Client: My target is a Bacteroidota protein containing a MobB (molybdopterin-guanine dinucleotide biosynthesis protein B) domain.

Target sequence: MRKTFENTLIVAGSGRNCGKTSFLCDLLRNLQLPEVAAVKITPHFHESTDGLVLLNDHTAFKIYREENRDSEKDSSRFLQAGAKTSIYIQTEDDTLLEAFDFASHFLGEGQPVVIESAALAKYIHPALFLFVQKENEPAKNSAESILPFADGIIYSDGKRFSISPKQIIFEKTWKIRYQ

Starting nanobody: DVQLVESGGGLVQAGGSLRVSCAASGRDFGFLSMGWFRQAPGKEREFVAAINRIGGSTYYADSVKGRFTISRDSAKNTVYLQMNSLKPEDTAVYYCAASQLYLVRGSGRLAVYQYWGQGTQVTVSS

In silico complex, binder last:
Amino acid sequence: MRKTFENTLIVAGSGRNCGKTSFLCDLLRNLQLPEVAAVKITPHFHESTDGLVLLNDHTAFKIYREENRDSEKDSSRFLQAGAKTSIYIQTEDDTLLEAFDFASHFLGEGQPVVIESAALAKYIHPALFLFVQKENEPAKNSAESILPFADGIIYSDGKRFSISPKQIIFEKTWKIRYQ
Amino acid sequence: DVQLVESGGGLVQAGGSLRVSCAASGRDFGFLSMGWFRQAPGKEREFVAAINRIGGSTYYADSVKGRFTISRDSAKNTVYLQMNSLKPEDTAVYYCAASQLYLVRGSGRLAVYQYWGQGTQVTVSS
């Protein structure tokens, strides 16, 4: 049975260019929540980039704190958008929950968290999981496996979202307000 | 701006049927997913049923599956909840709700609904 995290918003998307990172950045800018953390989880392992501070000594997964505010990396963009903390996790699915549990030690109890992840919702119950679908494009196969876990779909046309990022708020938990 | 007004509540004997309605005004009804929730005295508001935007799927709480049917009429900007085989435990205030999301699973989470009606009382007598 998946554990529930009432402080956590998960966003996934139909593919690389569906706008999910831009959605999260706009959401962060609007929140006016100085304590919010942002997390990106990827199954892809690559060399550390400038500004990543390694937080673990595990061979199966890498957890970094992002400190570079001047790059185009998603983790940097989250800081630019106003996240207090930006965590970048490299892990395969079979170690994902362990990596997430480890990373949670670097977050405050009850701290609002936004997470960009294609897979985390298979293993936890977030307060809210939103799936960003780019119109007129099929979802990647990996994205199709996570879609059944979503609360709902936000459609993107390349310019706008069917739900504005400004409608996402945190009041004891994550909610979608009216415009 | 969207306004939701419920009607059709009342007193019904156990085993009976009742249909509640929710009239929507304002934004185009076809862009909203619609849901019904209920709240008995002293209890938390709970999910009953949802219907996606036009052409969409329907979802039901386990406690009402097979007895309740949600439907919508685009011409009248109205969503309905047909309640059959009513039980005393179905007694509650029934609330209509609306969401801008296309629902993937029958979200029982209040967090996904932006618009709410004032409610209509349904009382099921034994």

What is the site like?

Consultant: The nanobody's CDR3 loop meets a strand edge around target Ile153, a hydrophobic patch including Leu130, Ile163 and Ile176, and nearby Asp151 and Tyr178. The structures are modeled, so every binding effect is a prediction, not a measurement.

Numbering is sequential along each chain. Residues above 126 are the target's, and the rest are the binder's unless stated. Each mutant is built on and compared with the template, the best design so far.

Client: Leu103 only grazes target Asp151 and Gly152. What's the binding verdict on L103P?

Consultant: Unfavorable: much weaker predicted binding. No reliable pose emerges. Proline restricts the backbone and lacks an amide hydrogen, so it may distort the loop.

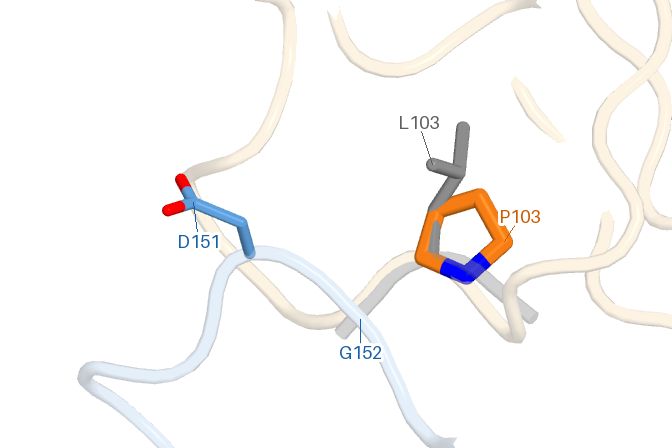
L103P beside target Asp151 and Gly152, with the old side chain gray, the new one orange and target residues blue. Dashes in these pictures mark polar contacts in a single prediction; a bond that most other predictions lack is treated as absent in the text.

Client: Gln100 contacts Ile163 and hydrogen-bonds to Gln167, while Val112 rests against Asp151. How would Q100F/V112I fare?

Consultant: Likely far worse than the template. The binder has no convincing placement. Added bulk could be responsible at either position.

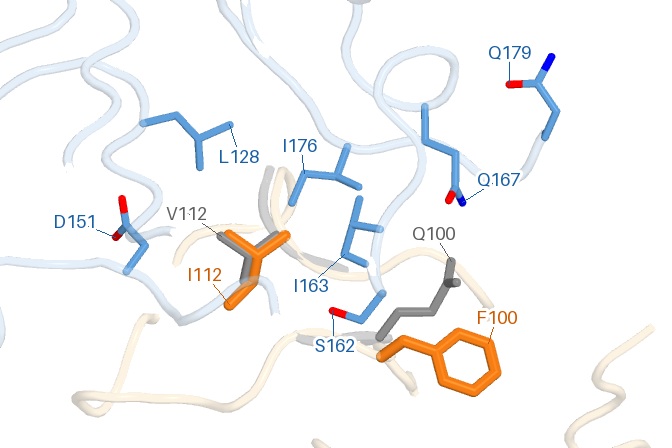
Q100F/V112I with target Asp151, Ile163 and Gln167.

Client: Gln114 lies against Ile176, Arg177 and Tyr178. Is Q114L expected to keep, gain or lose binding?

Consultant: Likely to keep it, and the template stays. Leucine retains only Ile176, while contacts around Asp151 rearrange. Glutamine seems dispensable here.

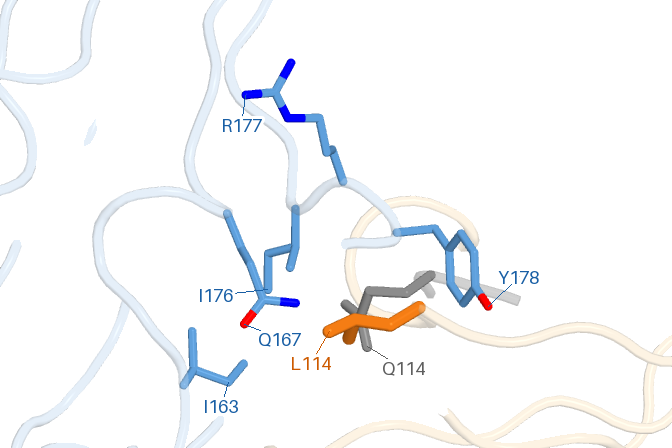
Q114L with target Ile176, Arg177 and Tyr178.

Client: Arg105 salt-bridges Asp151 and bonds to the Phe149 and Ala150 backbone, but sits near target Arg2. Which way does R105E/Q114G, also replacing that glutamine, shift affinity?

Consultant: Upward; affinity likely rises, and this becomes the template. Glu105 has no stable partner and Gly114 only brushes Tyr178, but Ser99 and Gln100 now hydrogen-bond to that tyrosine. Either less charge repulsion or more room for Tyr178 could explain it.

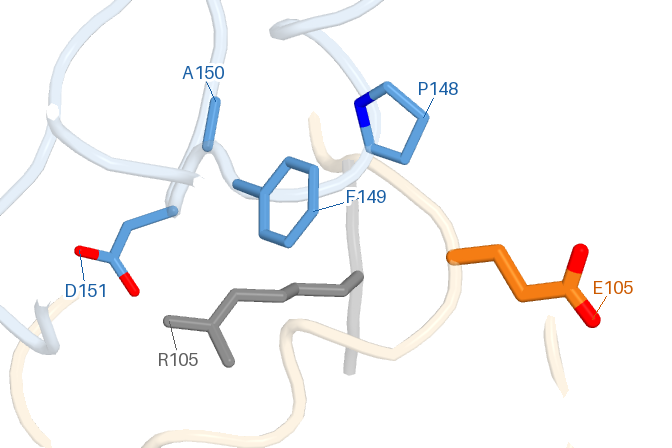
R105E with target Phe149, Ala150 and Asp151.

Client: Arg53, in CDR2, leans on Tyr155, and Gln100 touches Ile163, Gln167 and Tyr178. What's the verdict on R53S/Q100D?

Consultant: Unfavorable: much weaker predicted binding, with no dependable pose. Losing the Tyr155 contact may matter, but the edits can't be separated.

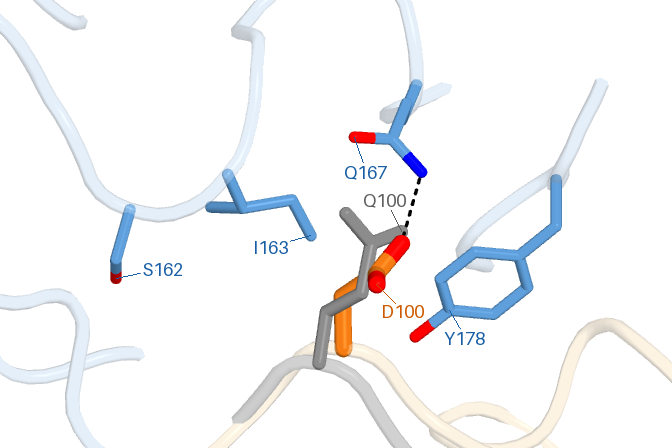
Q100D with target Ile163, Gln167 and Tyr178.

Client: Tyr115, like Gln100, sits against Tyr178. How would a binder carrying Q100E/Y115S fare?

Consultant: Likely far worse. Glu100 keeps only Ile163, and Ser115 hardly reaches Tyr178, which also loses its bonds to Ser99 and Val112. A loosened hold on that tyrosine is a plausible cause.

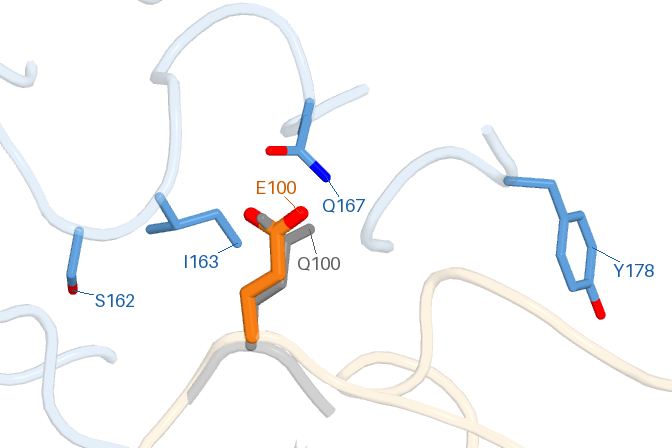
Q100E with target Ile163, Gln167 and Tyr178.

Client: Val112 touches Asp151 and, like Gln100, bonds to Tyr178 through its backbone. Should Q100Y/V112Y keep, gain or lose binding?

Consultant: Likely to lose a great deal. No trustworthy pose forms, perhaps because two added rings crowd the interface.

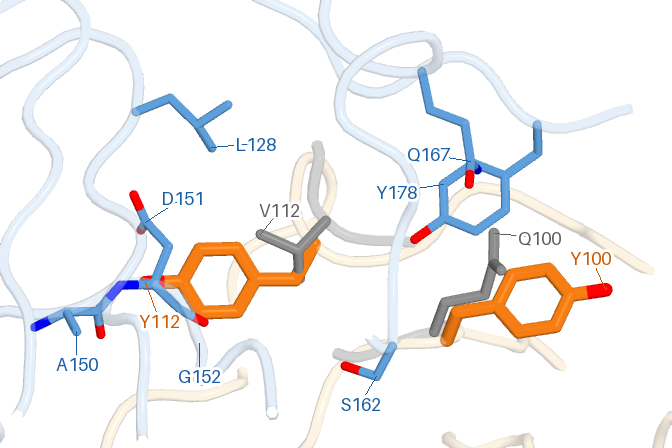
Q100Y/V112Y overlaid on the template's pose, with target Asp151, Gln167 and Tyr178.

Client: Ser99 bonds to Tyr178. Tyr102 pairs backbones with Ile153 and packs against it and Tyr155. Which way does S99Y/Y102Q move affinity?

Consultant: Downward; affinity likely drops sharply. The placement becomes uncertain, possibly from crowding at 99, lost aromatic packing at 102, or both.

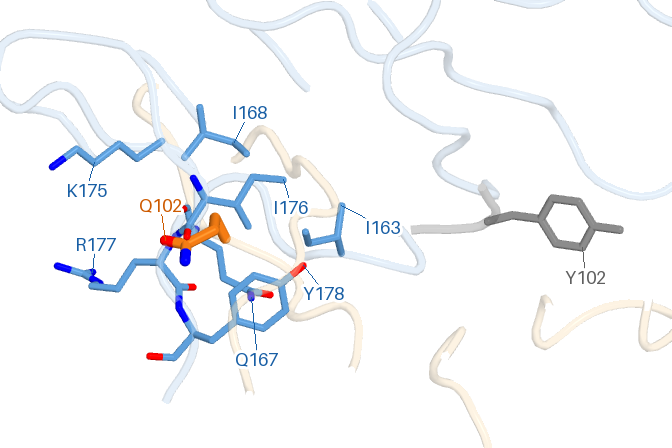
Y102Q overlaid on the template's pose, with target Ile163, Ile176 and Tyr178.

Client: Ser107 rests against Asp151. What's the verdict on S107H?

Consultant: Favorable: stronger predicted binding, so His107 joins the template. It scarcely touches Asp151, but Val104 gains a backbone bond there and packing against Pro148 and Gly152. The benefit looks indirect, perhaps through loop shape.

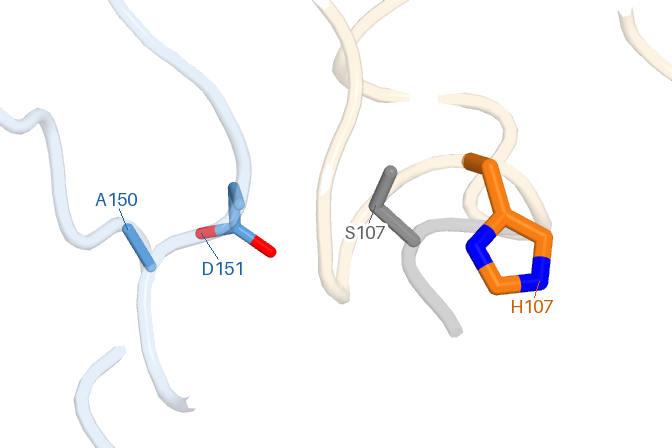
S107H with target Ala150 and Asp151.

Client: Given Tyr102's hold on Ile153 and Tyr155, and His107's light touch on Asp151, how would Y102L/H107S fare?

Consultant: Likely far worse. Leu102 keeps the same partners and Ser107 bonds to Asp151, but Val104 loses its backbone bond and Pro148 contact. The drop exceeds the earlier gain from histidine, suggesting leucine also substitutes poorly for the ring.

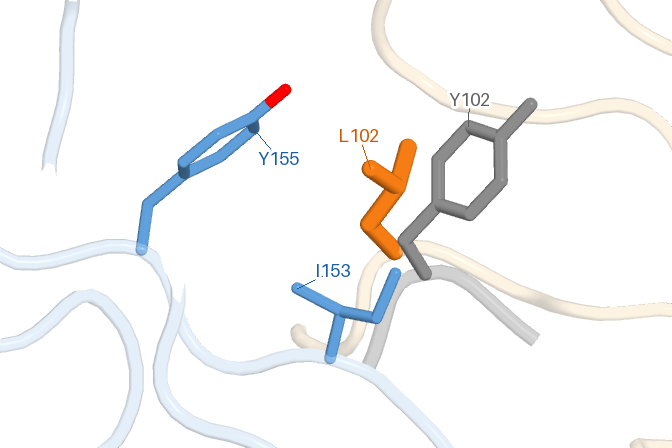
Y102L with target Ile153 and Tyr155.

Client: Would S99Y alone, replacing the serine bonded to Tyr178, keep, gain or lose binding?

Consultant: Likely to lose it heavily, with no credible pose. Tyrosine probably doesn't fit here. This edit could account for the S99Y/Y102Q result, leaving the effect of Y102Q unknown.

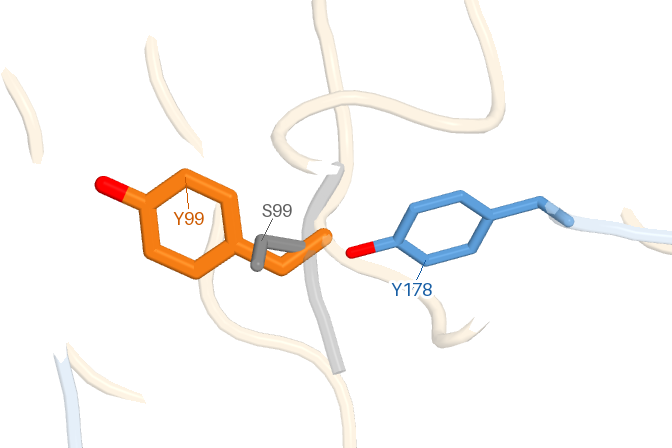
S99Y overlaid on the template's pose, with target Tyr178.

Client: Arg53 contacts Tyr155, and Gly114 skims Tyr178. Predict how R53Q/G114K shifts affinity.

Consultant: Downward; affinity likely falls steeply. Gln53 nearly lets go of Tyr155. Lys114 reaches Gln167 and Gln179, but Ser99 and Gln100 lose Tyr178. The long lysine may displace that tyrosine, though either edit could be costly.

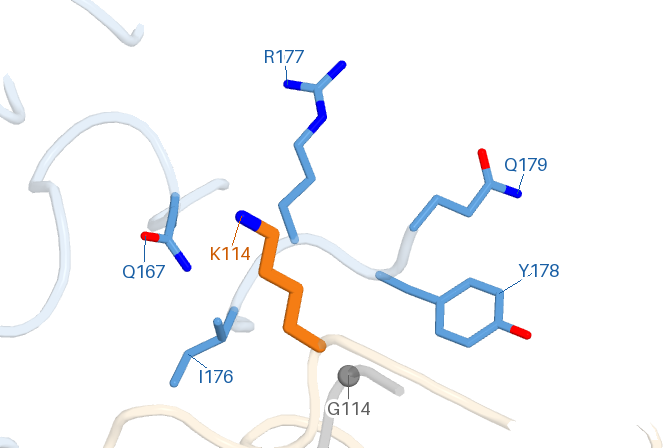
G114K with target Gln167, Tyr178 and Gln179.

Client: In this template, Glu105 touches Phe149 and pairs backbones with Ala150. Gln100 still meets Ile163, Gln167 and Tyr178. What's the verdict on Q100D/E105R?

Consultant: Favorable: stronger predicted binding, and both edits enter the template. Asp100 keeps Ile163 and Gln167. The restored Arg105 keeps glutamate's contacts and adds a bond to the Pro148 backbone, despite nearby target Arg2. Tyr178 loses its bonds to Ser99, residue 100 and Val112, but pairs backbones with Gly114, as Ile176 does with Ala111. That pairing may drive the gain, though neither edit can take sole credit.

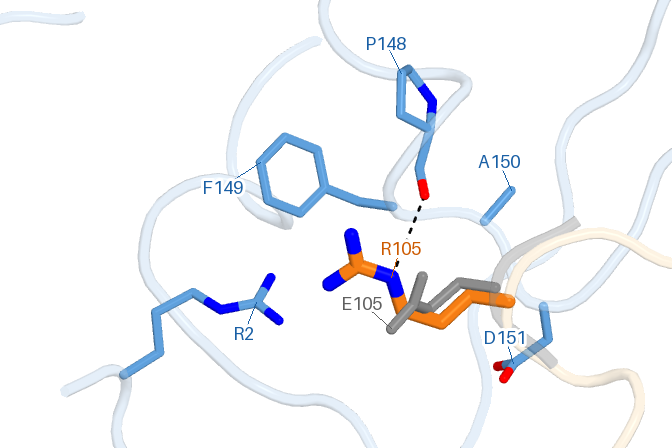
E105R with target Arg2, Pro148, Phe149 and Ala150.

Client: Starting from those Asp100 and Arg105 contacts, how would D100H/R105Y fare?

Consultant: Likely worse than the template. His100 still touches Ile163, and Tyr105 keeps Phe149 and Ala150. The bonds to Gln167 and Pro148 disappear, along with Gly114's to Tyr178, and packing apparently doesn't compensate.

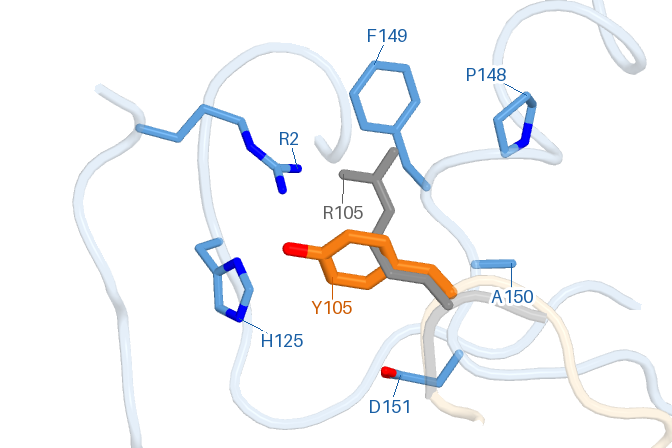
R105Y with target Pro148, Phe149 and Ala150.

Client: Leu101 nestles among Leu130, Gly152, Ile163 and Ile176, while Tyr102 lies on Ile153 and Tyr155. Should L101Y/Y102I keep, gain or lose binding?

Consultant: Likely to lose much of it. No clear pose remains. Tyrosine may be too large and polar for the hydrophobic patch, and isoleucine removes the ring at 102.

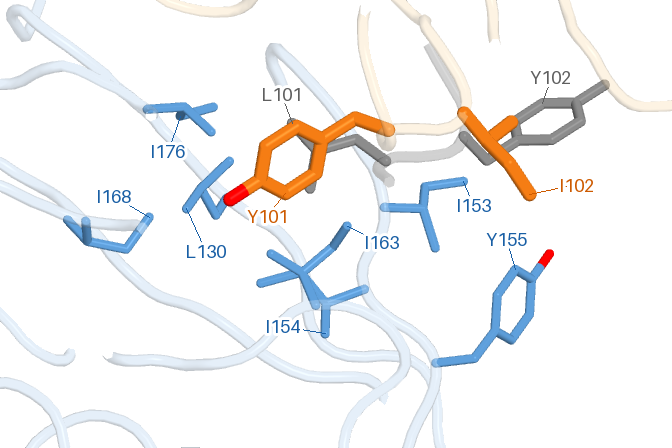
L101Y/Y102I with target Leu130, Ile153, Tyr155 and Ile163.

Client: Ala111 touches Lys175 and pairs backbones with Ile176, as Gly114 does with Tyr178. Which way does A111Y/G114R shift affinity?

Consultant: Downward; affinity likely drops greatly. Tyr111 adds Ala127 and Leu128, and Arg114 reaches Gln167, Ile176 and Gln179. However, the arginine sits near positively charged Arg177, and positions 114 and 115 lose Tyr178. Repulsion and a displaced target tail may outweigh the new contacts.

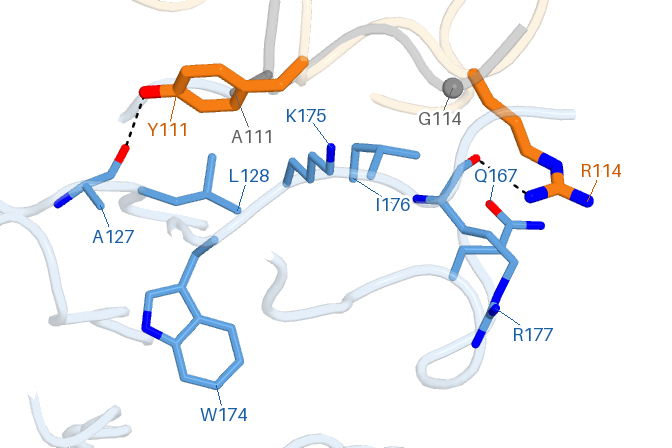
A111Y/G114R with target Leu128, Gln167, Ile176 and Arg177.

Client: With Leu101 in that hydrophobic patch and Tyr115 against Tyr178, what's the verdict on L101F/Y115F?

Consultant: Unfavorable: far weaker predicted binding, without a reliable pose. I suspect a ring fits poorly at 101, but the missing hydroxyl at 115 could contribute.

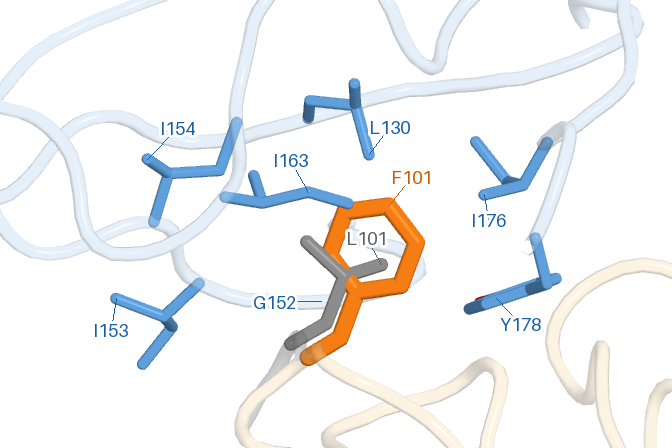
L101F with target Leu130, Gly152, Ile163 and Ile176.

Client: His107 grazes Asp151, and Ala111 meets Lys175 and Ile176. How would H107L/A111V fare?

Consultant: Likely far worse. Val111 keeps alanine's contacts, Leu107 has no lasting ones, and Val112 leaves Asp151. These small changes don't explain so large a drop.

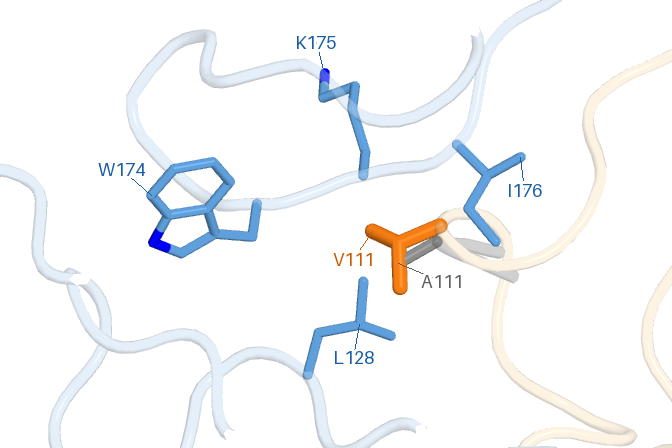
A111V with target Leu128, Lys175 and Ile176.

Client: Which design comes out best?

Consultant: The one carrying Q100D/S107H/Q114G, with arginine back at 105. It has a confidently modeled interface and is predicted to bind far better than the start.

Final sequence: DVQLVESGGGLVQAGGSLRVSCAASGRDFGFLSMGWFRQAPGKEREFVAAINRIGGSTYYADSVKGRFTISRDSAKNTVYLQMNSLKPEDTAVYYCAASDLYLVRGHGRLAVYGYWGQGTQVTVSS

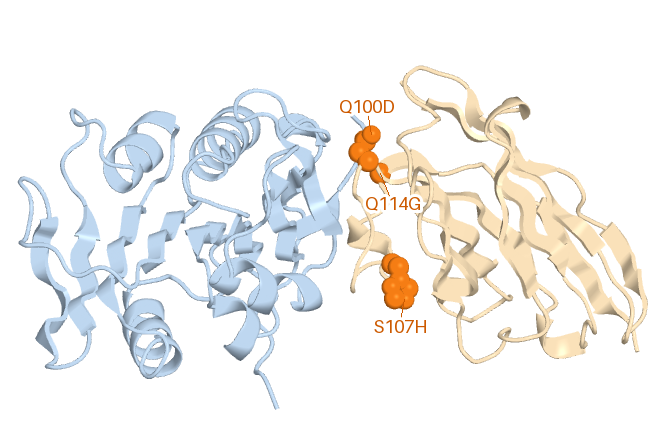
The whole final complex, with the target pale blue, the binder pale orange and side chains that differ from the start as orange spheres.

Client: What does this target want from a binder?

Consultant: The predictions favor a CDR3 that pairs backbones along two target stretches. Tyr102, Val104, Arg105 and Gly106 follow Ala150 to Ile153, while Ala111 and Gly114 meet Ile176 and Tyr178.

For side chains, they favor leucine at 101 in the hydrophobic patch, Tyr102 and Arg53 against Tyr155, and Tyr115 against Tyr178. Position 100 suits a compact hydrogen-bonding partner for Gln167, with aspartate doing best alongside Arg105. Histidine helps at 107 despite little contact, and small residues suit 99, 111 and 114. Arg109 salt-bridges Asp151, though no mutant tests it.

They argue against proline at 103 and tyrosine at 99. Less certainly, because those edits come in pairs, they also discourage rings at 100 or 101, extra bulk at 111 or 112, and long positive side chains at 114.